Redesigning a small binder for an alpha/beta hydrolase

The target is an alpha/beta hydrolase family protein from Actinomycetes.

Target sequence: MSSPATPVFLAGFGNSEPEHWQSRWYARTGNGVWVTHESWTSPVRDDWVADLEATLVGIAGPKFLVAHSLGCTLVAEWATEHRNPDITGAFLVAPPDVRGENFPTEAVGFDGSEDVRLPFPALLVASENDPYSSLERSRELAGRWGARLANVGRRGHINTASGLGDWEEGRSLLDESFTR

Starting binder sequence: SRLEEVLARLLADPERREAWEEMSEETREAVREAIADVIEANGDSPEEPDWPAVFSSVGYHAENGLPPY

The predicted pose of the binder on its target:
Amino acid sequence: MSSPATPVFLAGFGNSEPEHWQSRWYARTGNGVWVTHESWTSPVRDDWVADLEATLVGIAGPKFLVAHSLGCTLVAEWATEHRNPDITGAFLVAPPDVRGENFPTEAVGFDGSEDVRLPFPALLVASENDPYSSLERSRELAGRWGARLANVGRRGHINTASGLGDWEEGRSLLDESFTR
Amino acid sequence: SRLEEVLARLLADPERREAWEEMSEETREAVREAIADVIEANGDSPEEPDWPAVFSSVGYHAENGLPPY
């Protein structure tokens, strides 16, 4: 264990605009990899899982996942049928309730994410007033995934509208949770 | 009010003022609600929220009927 992990960024529905904390972190790291999809507004589960897998196999050495929203759901869907021993952990921000009223109807096939235990350390970061998932639902999901849970208060969907800028609080949380 | 102060500073920019004037009343209310929510979440923190980002993100998604993912 000598090389630092390559951060791998998984955005949600519609990708992340430049002002999103995830985009700002990507710009700052300089060595991160952004998972790209042919469509950000018509997500098909099998296509997104294949995109993630292809990205991961192309990265040498340790890798660390930084996901937001539907990107978190993608990590779980991927883990139902793939493994990668080089993944050192996952920072999973604001996963949506896939059975919730507000889950986008354009996202098709994301039906397996609740039925997997992640084979790497994970932190689920939840907001108390996320319109896409209640705190109770996020706590249940963390239990199913084997992830630790962090409650960051009333931060909406923890996106650009949350006004987080570089989100230094989130970076500190990540560092504290994945030290060593 | 803190909300009015934030909004006044945002609207001092002519381009943002023009965008604001062109918004529906429903979109303007969504922007106000988002600002209020961020003020409450930020509390007494010395860190200033990214107000321009809140304004443009909420305005764009609300006006176009898009989910703010």

All structures and binding outcomes here are computational predictions, and none has been measured.

The first round tries Ala53→Met + Val58→Ala, which I'd call a heavy loser for predicted binding. In the binder's fourth helix, Ala53 rests against the target's Glu19 and Val58 against its Ala161. With one side chain enlarged and the other trimmed, no reliable bound arrangement emerges. Crowding or lost hydrophobic contact could be responsible, and the starting design remains the parent sequence, the best so far and the base for the next swap.

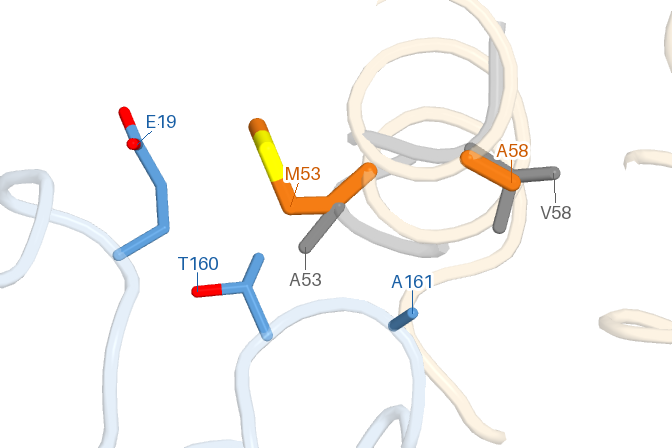
Ala53→Met + Val58→Ala near target Glu19, Thr160 and Ala161, with old side chains gray, new ones orange and target residues blue. Only one of the repeated predictions is pictured each time, with dashes for its possible hydrogen bonds; a bond that most other predictions lack is treated as absent in the text.

Glu47→Val + Ala62→Thr likely makes the binder tighter than the parent sequence, according to the prediction. Neither loop position 47 nor helix position 62 keeps a consistent contact with the target, before or after, so the contacts don't explain the gain. Both swaps carry forward.

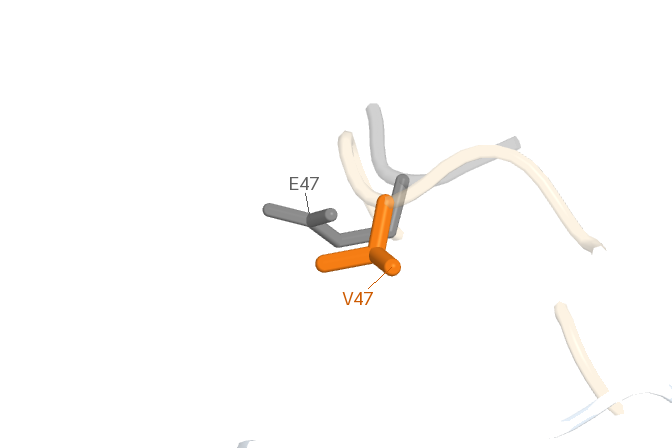
Glu47→Val, with no target residue near enough to draw.

As a result of Ser57→Val + Tyr69→Arg, predicted affinity drops sharply. Valine keeps the fourth helix in touch with target Thr160 but cannot make serine's hydrogen bond to Glu17. At the binder's tail, arginine lies against target Gly14 and Glu17, giving up tyrosine's contact with Phe13 and its backbone hydrogen bond to Asn159. Losing the aromatic contact may matter, though either swap could be at fault. Both are dropped.

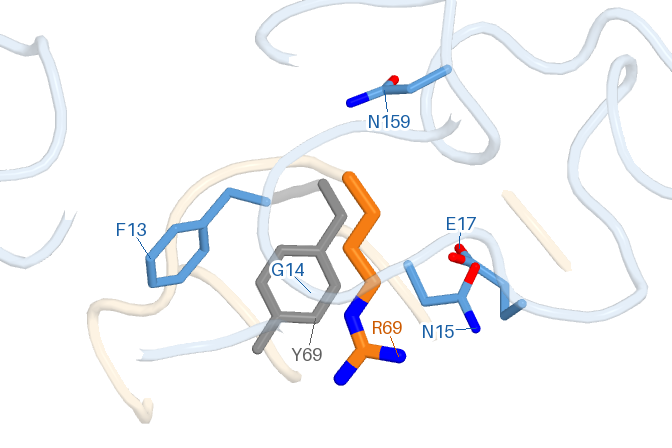
Tyr69→Arg beside target Phe13, Gly14, Glu17 and Asn159.

Once His61→Gln + Pro67→Tyr is made, the binder is expected to grip far more loosely than the parent sequence, which stays. Glutamine loses histidine's faint contact with target Glu17, and tyrosine only grazes target Tyr132, as proline does. The cost may be indirect: binder Ser57 gains contact with target Ala161, but it and Tyr69 both lose their hydrogen bonds to the target.

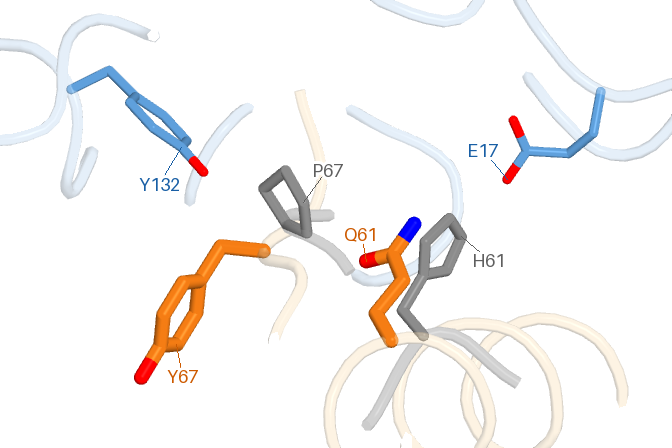
His61→Gln + Pro67→Tyr with target Glu17 and Tyr132.

Bearing Pro49→Ala, the binder is predicted to bind much less strongly, and the swap is discarded. This loop proline only brushes target Gly163, yet without it the binder shifts, and its Tyr69 lets go of target Gly14 and Asn159. Proline restricts the backbone, so its job may be to shape the loop.

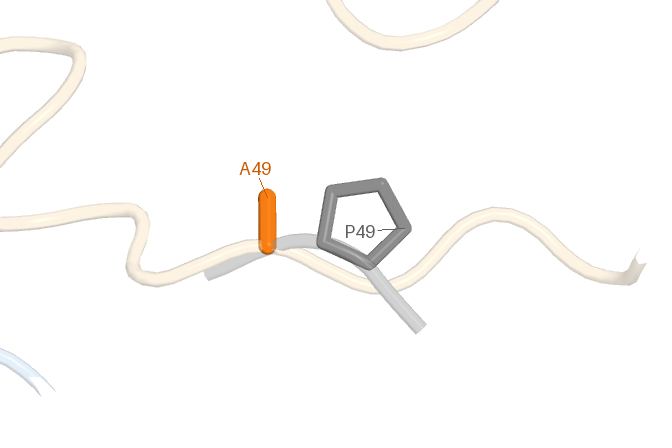
Pro49→Ala, with the old binder overlaid on the new pose and no target residue close enough to show.

Were the binder to take on Val38→His + Ser57→His, the predicted result would be a large loss of binding. In the parent sequence, Val38 in the third helix meets target Ser162, while Ser57 engages target Glu17 and Thr160. The double histidine variant has no dependable placement, so the blame can't be divided, and neither swap stays.

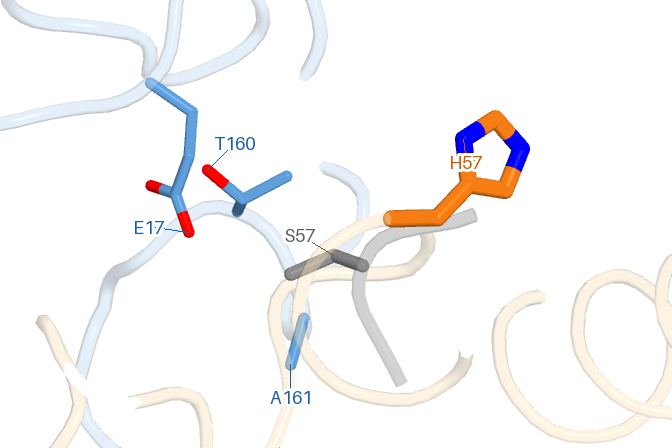
Ser57→His near target Glu17, Thr160 and Ala161.

Next comes Val54→Met, which I'd call a loser for modelled binding. Valine, in the fourth helix, skims target Thr160, Ala161 and Gly163, whereas methionine settles against Ala161. That firmer contact doesn't account for the decline, though a long, flexible chain may be costly to fit here. Valine stays.

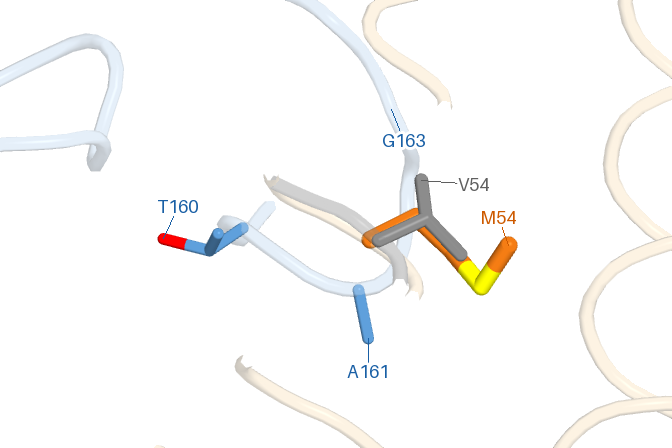
Val54→Met with target Thr160, Ala161 and Gly163.

Ala53→Ser + Val58→Arg likely makes a far looser binder, with no convincing complex predicted. The small nonpolar groups facing target Glu19 and Ala161 become a hydroxyl and a long, charged chain. Arginine seems a poor partner for alanine's methyl group, but this round doesn't isolate it. The parent sequence stands.

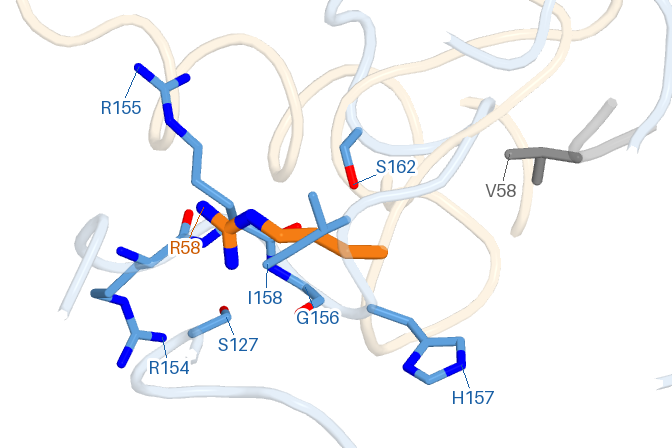
Val58→Arg overlaid on the earlier pose, near target Arg154, Arg155, His157 and Ser162.

As a result of Ala41→Glu, computed affinity falls steeply. Alanine in the third helix sits against target Arg155, while glutamate touches Arg154 instead. An acid beside two arginines looks attractive, but no salt bridge appears, so it may pay for shedding water with little in return. Alanine is kept.

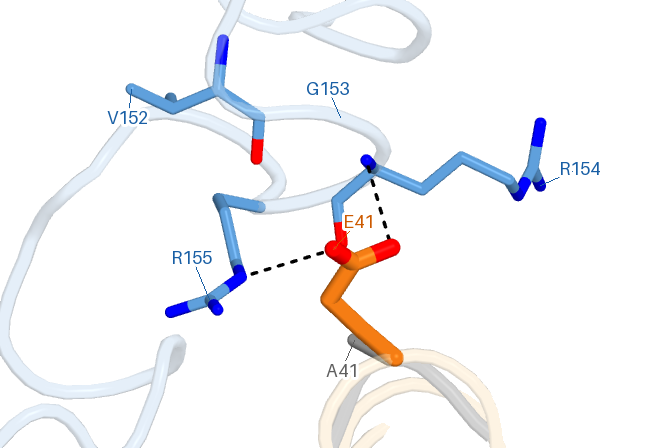
Ala41→Glu beside target Val152, Gly153, Arg154 and Arg155.

Once Pro49→Tyr is made, the modelled grip is much looser, and the swap is set aside. Proline's light touch on target Gly163 gives way to a complex too uncertain to read. With both a small and a large replacement faring badly, proline's backbone constraint looks the likelier asset.

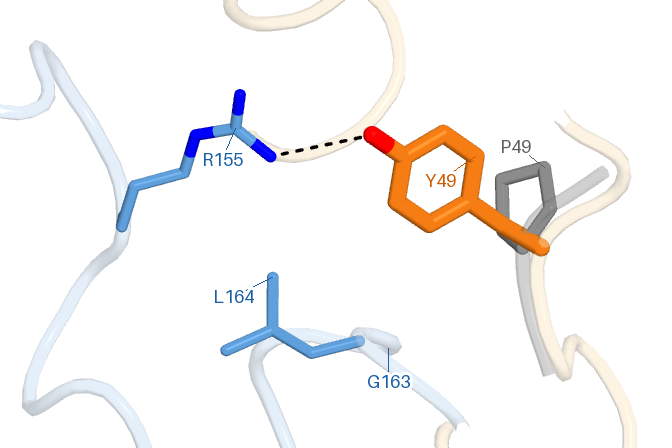
Pro49→Tyr near target Arg155, Gly163 and Leu164.

Bearing His61→Lys + Pro67→Ile, the binder binds less strongly in the prediction. Isoleucine reaches target Asn102, Pro131 and Tyr132, well beyond proline's glancing contact, and lysine grazes Asn159 instead of Glu17. Meanwhile, binder Ser57 trades its hydrogen bond to target Glu17 for contact with Ala161, and binder Tyr69 leaves target Gly14. The added packing apparently fails to offset the other changes, and the pair is dropped.

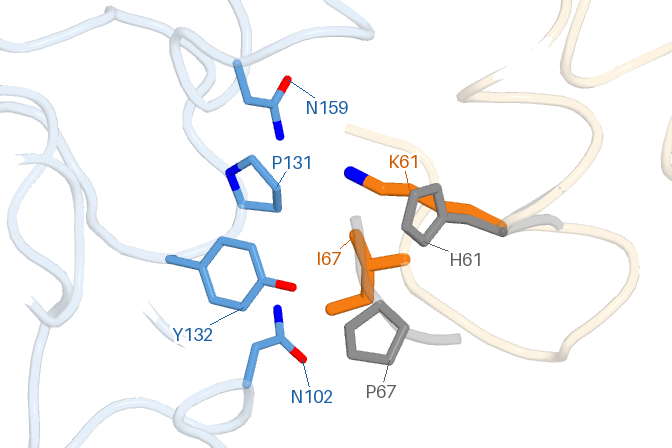
His61→Lys + Pro67→Ile, with the old binder overlaid on the new pose, beside target Asn102, Pro131, Tyr132 and Asn159.

Were the binder to take on Ala53→Phe, a severe loss of binding would be expected. A methyl group against target Glu19 becomes a bulky ring, and the binder no longer docks with any certainty. This suggests there is little spare room, and alanine remains.

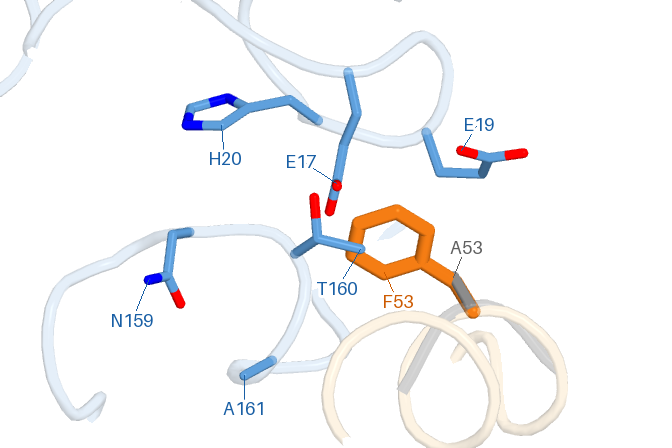
Ala53→Phe overlaid on the earlier pose, near target Glu17, Glu19, His20 and Thr160.

I'd call Pro68→Met a winner for predicted binding. In the parent sequence, this tail proline only skirts target Tyr132, His157 and Asn159. Methionine lies against Ala161 and makes a backbone hydrogen bond to Tyr132. Its neighbor, binder Tyr69, exchanges target Gly14 and Asn159 for Pro104 and Tyr132, so a freer backbone may let the tyrosine settle among other rings. The swap joins the parent sequence.

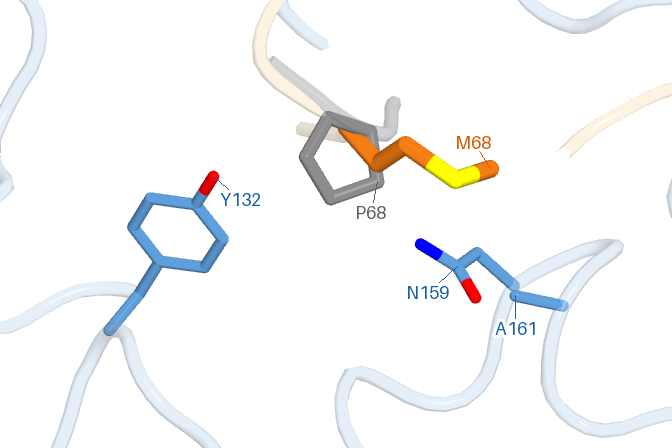
Pro68→Met with target Tyr132, Asn159 and Ala161.

Asp50→Asn likely makes the binder far looser than the new parent sequence, with no trustworthy complex predicted. This loop aspartate forms a salt bridge with target Arg24, shares a backbone hydrogen bond with Gly163 and nestles against Gly163 and Gly165. Asparagine is nearly the same shape but neutral, which points to the charge as the important feature. Aspartate stays.

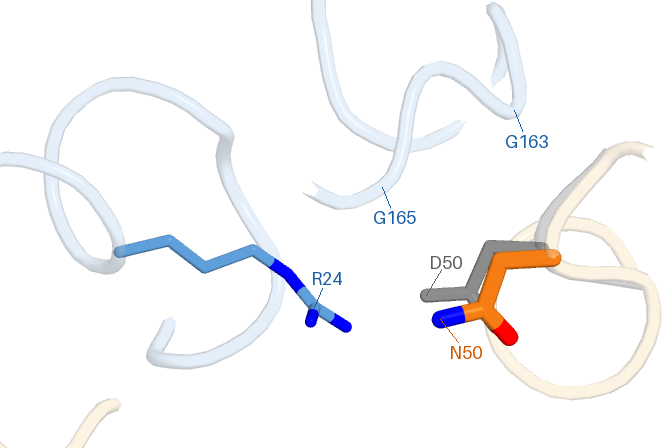
Asp50→Asn overlaid on the earlier pose, with target Arg24, Gly163 and Gly165.

As a result of Val58→Thr, predicted affinity decreases greatly. Replacing a methyl with a hydroxyl leaves only a faint contact with target Ala161. Binder Met68 also loses touch with that alanine, although Ser57 picks it up. Since size hardly changes, the spot seems to need a nonpolar partner, and valine is retained.

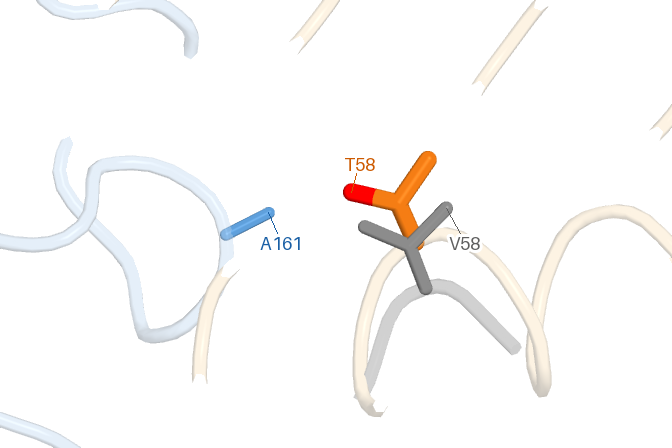
Val58→Thr beside target Ala161.

Once Ser57→Tyr is made, the binder is predicted to grip more tightly than the parent sequence, and the swap is kept. Serine's hydrogen bond to target Glu17 disappears, but the ring spreads across Glu17, Thr160 and Ala161, and this broader packing probably outweighs the loss. Binder Met68 also adjusts, leaving target Ala161 and moving its backbone hydrogen bond from Tyr132 to Asn159.

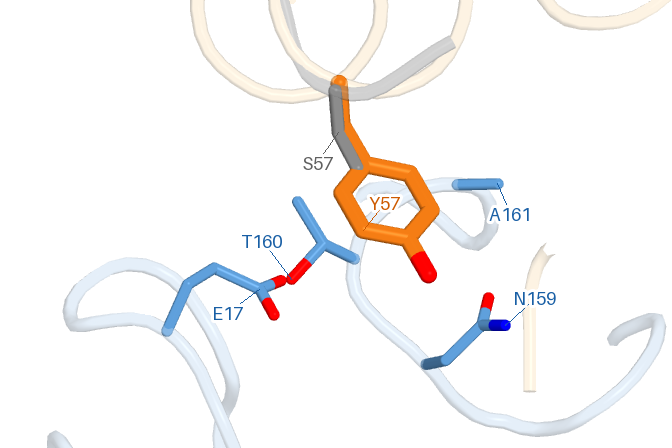
Ser57→Tyr with target Glu17, Asn159, Thr160 and Ala161.

The best design overall carries Glu47→Val + Ser57→Tyr + Ala62→Thr + Pro68→Met. Its predicted binding is far better than the starting design's, and its interface is modelled with confidence.

Final binder sequence: SRLEEVLARLLADPERREAWEEMSEETREAVREAIADVIEANGDSPVEPDWPAVFSYVGYHTENGLPMY

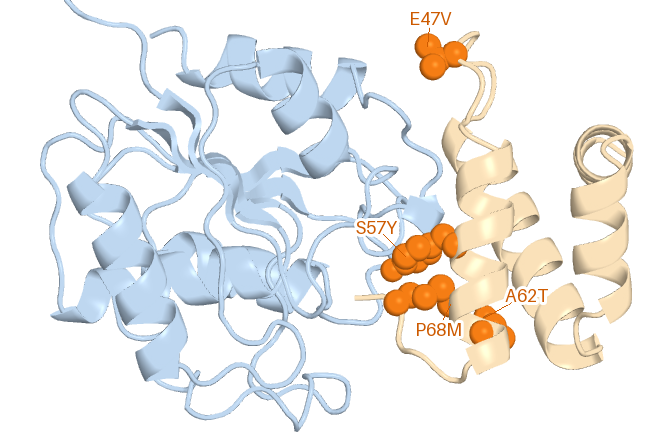
The final complex, with the target pale blue, the binder pale orange and the changed side chains as orange spheres.

For this target, the predictions favor a charged anchor alongside compact, nonpolar side chains. Binder Asp50 supplies the negative charge for target Arg24 and a backbone hydrogen bond to Gly163. Binder Ala41, Ala53 and Val58 fit against target Arg155, Glu19 and Ala161, respectively. Binder Val38 meets target Ser162, though it is never changed alone.

Larger side chains are favored at binder position 57, where tyrosine covers target Glu17, Thr160 and Ala161, and in the tail, where methionine beats proline at 68 and Tyr69 lies against target Phe13, Pro104 and Tyr132. The binder's Val47 and Thr62 are favored as a pair, for reasons the contacts don't reveal.

The predictions argue against neutralizing the binder's Asp50, replacing Pro49, adding bulk at 53 or 54, putting an acid at 41 or making 58 polar. Extra contact alone doesn't ensure better predicted binding, and a residue that scarcely meets the target can still be worth keeping.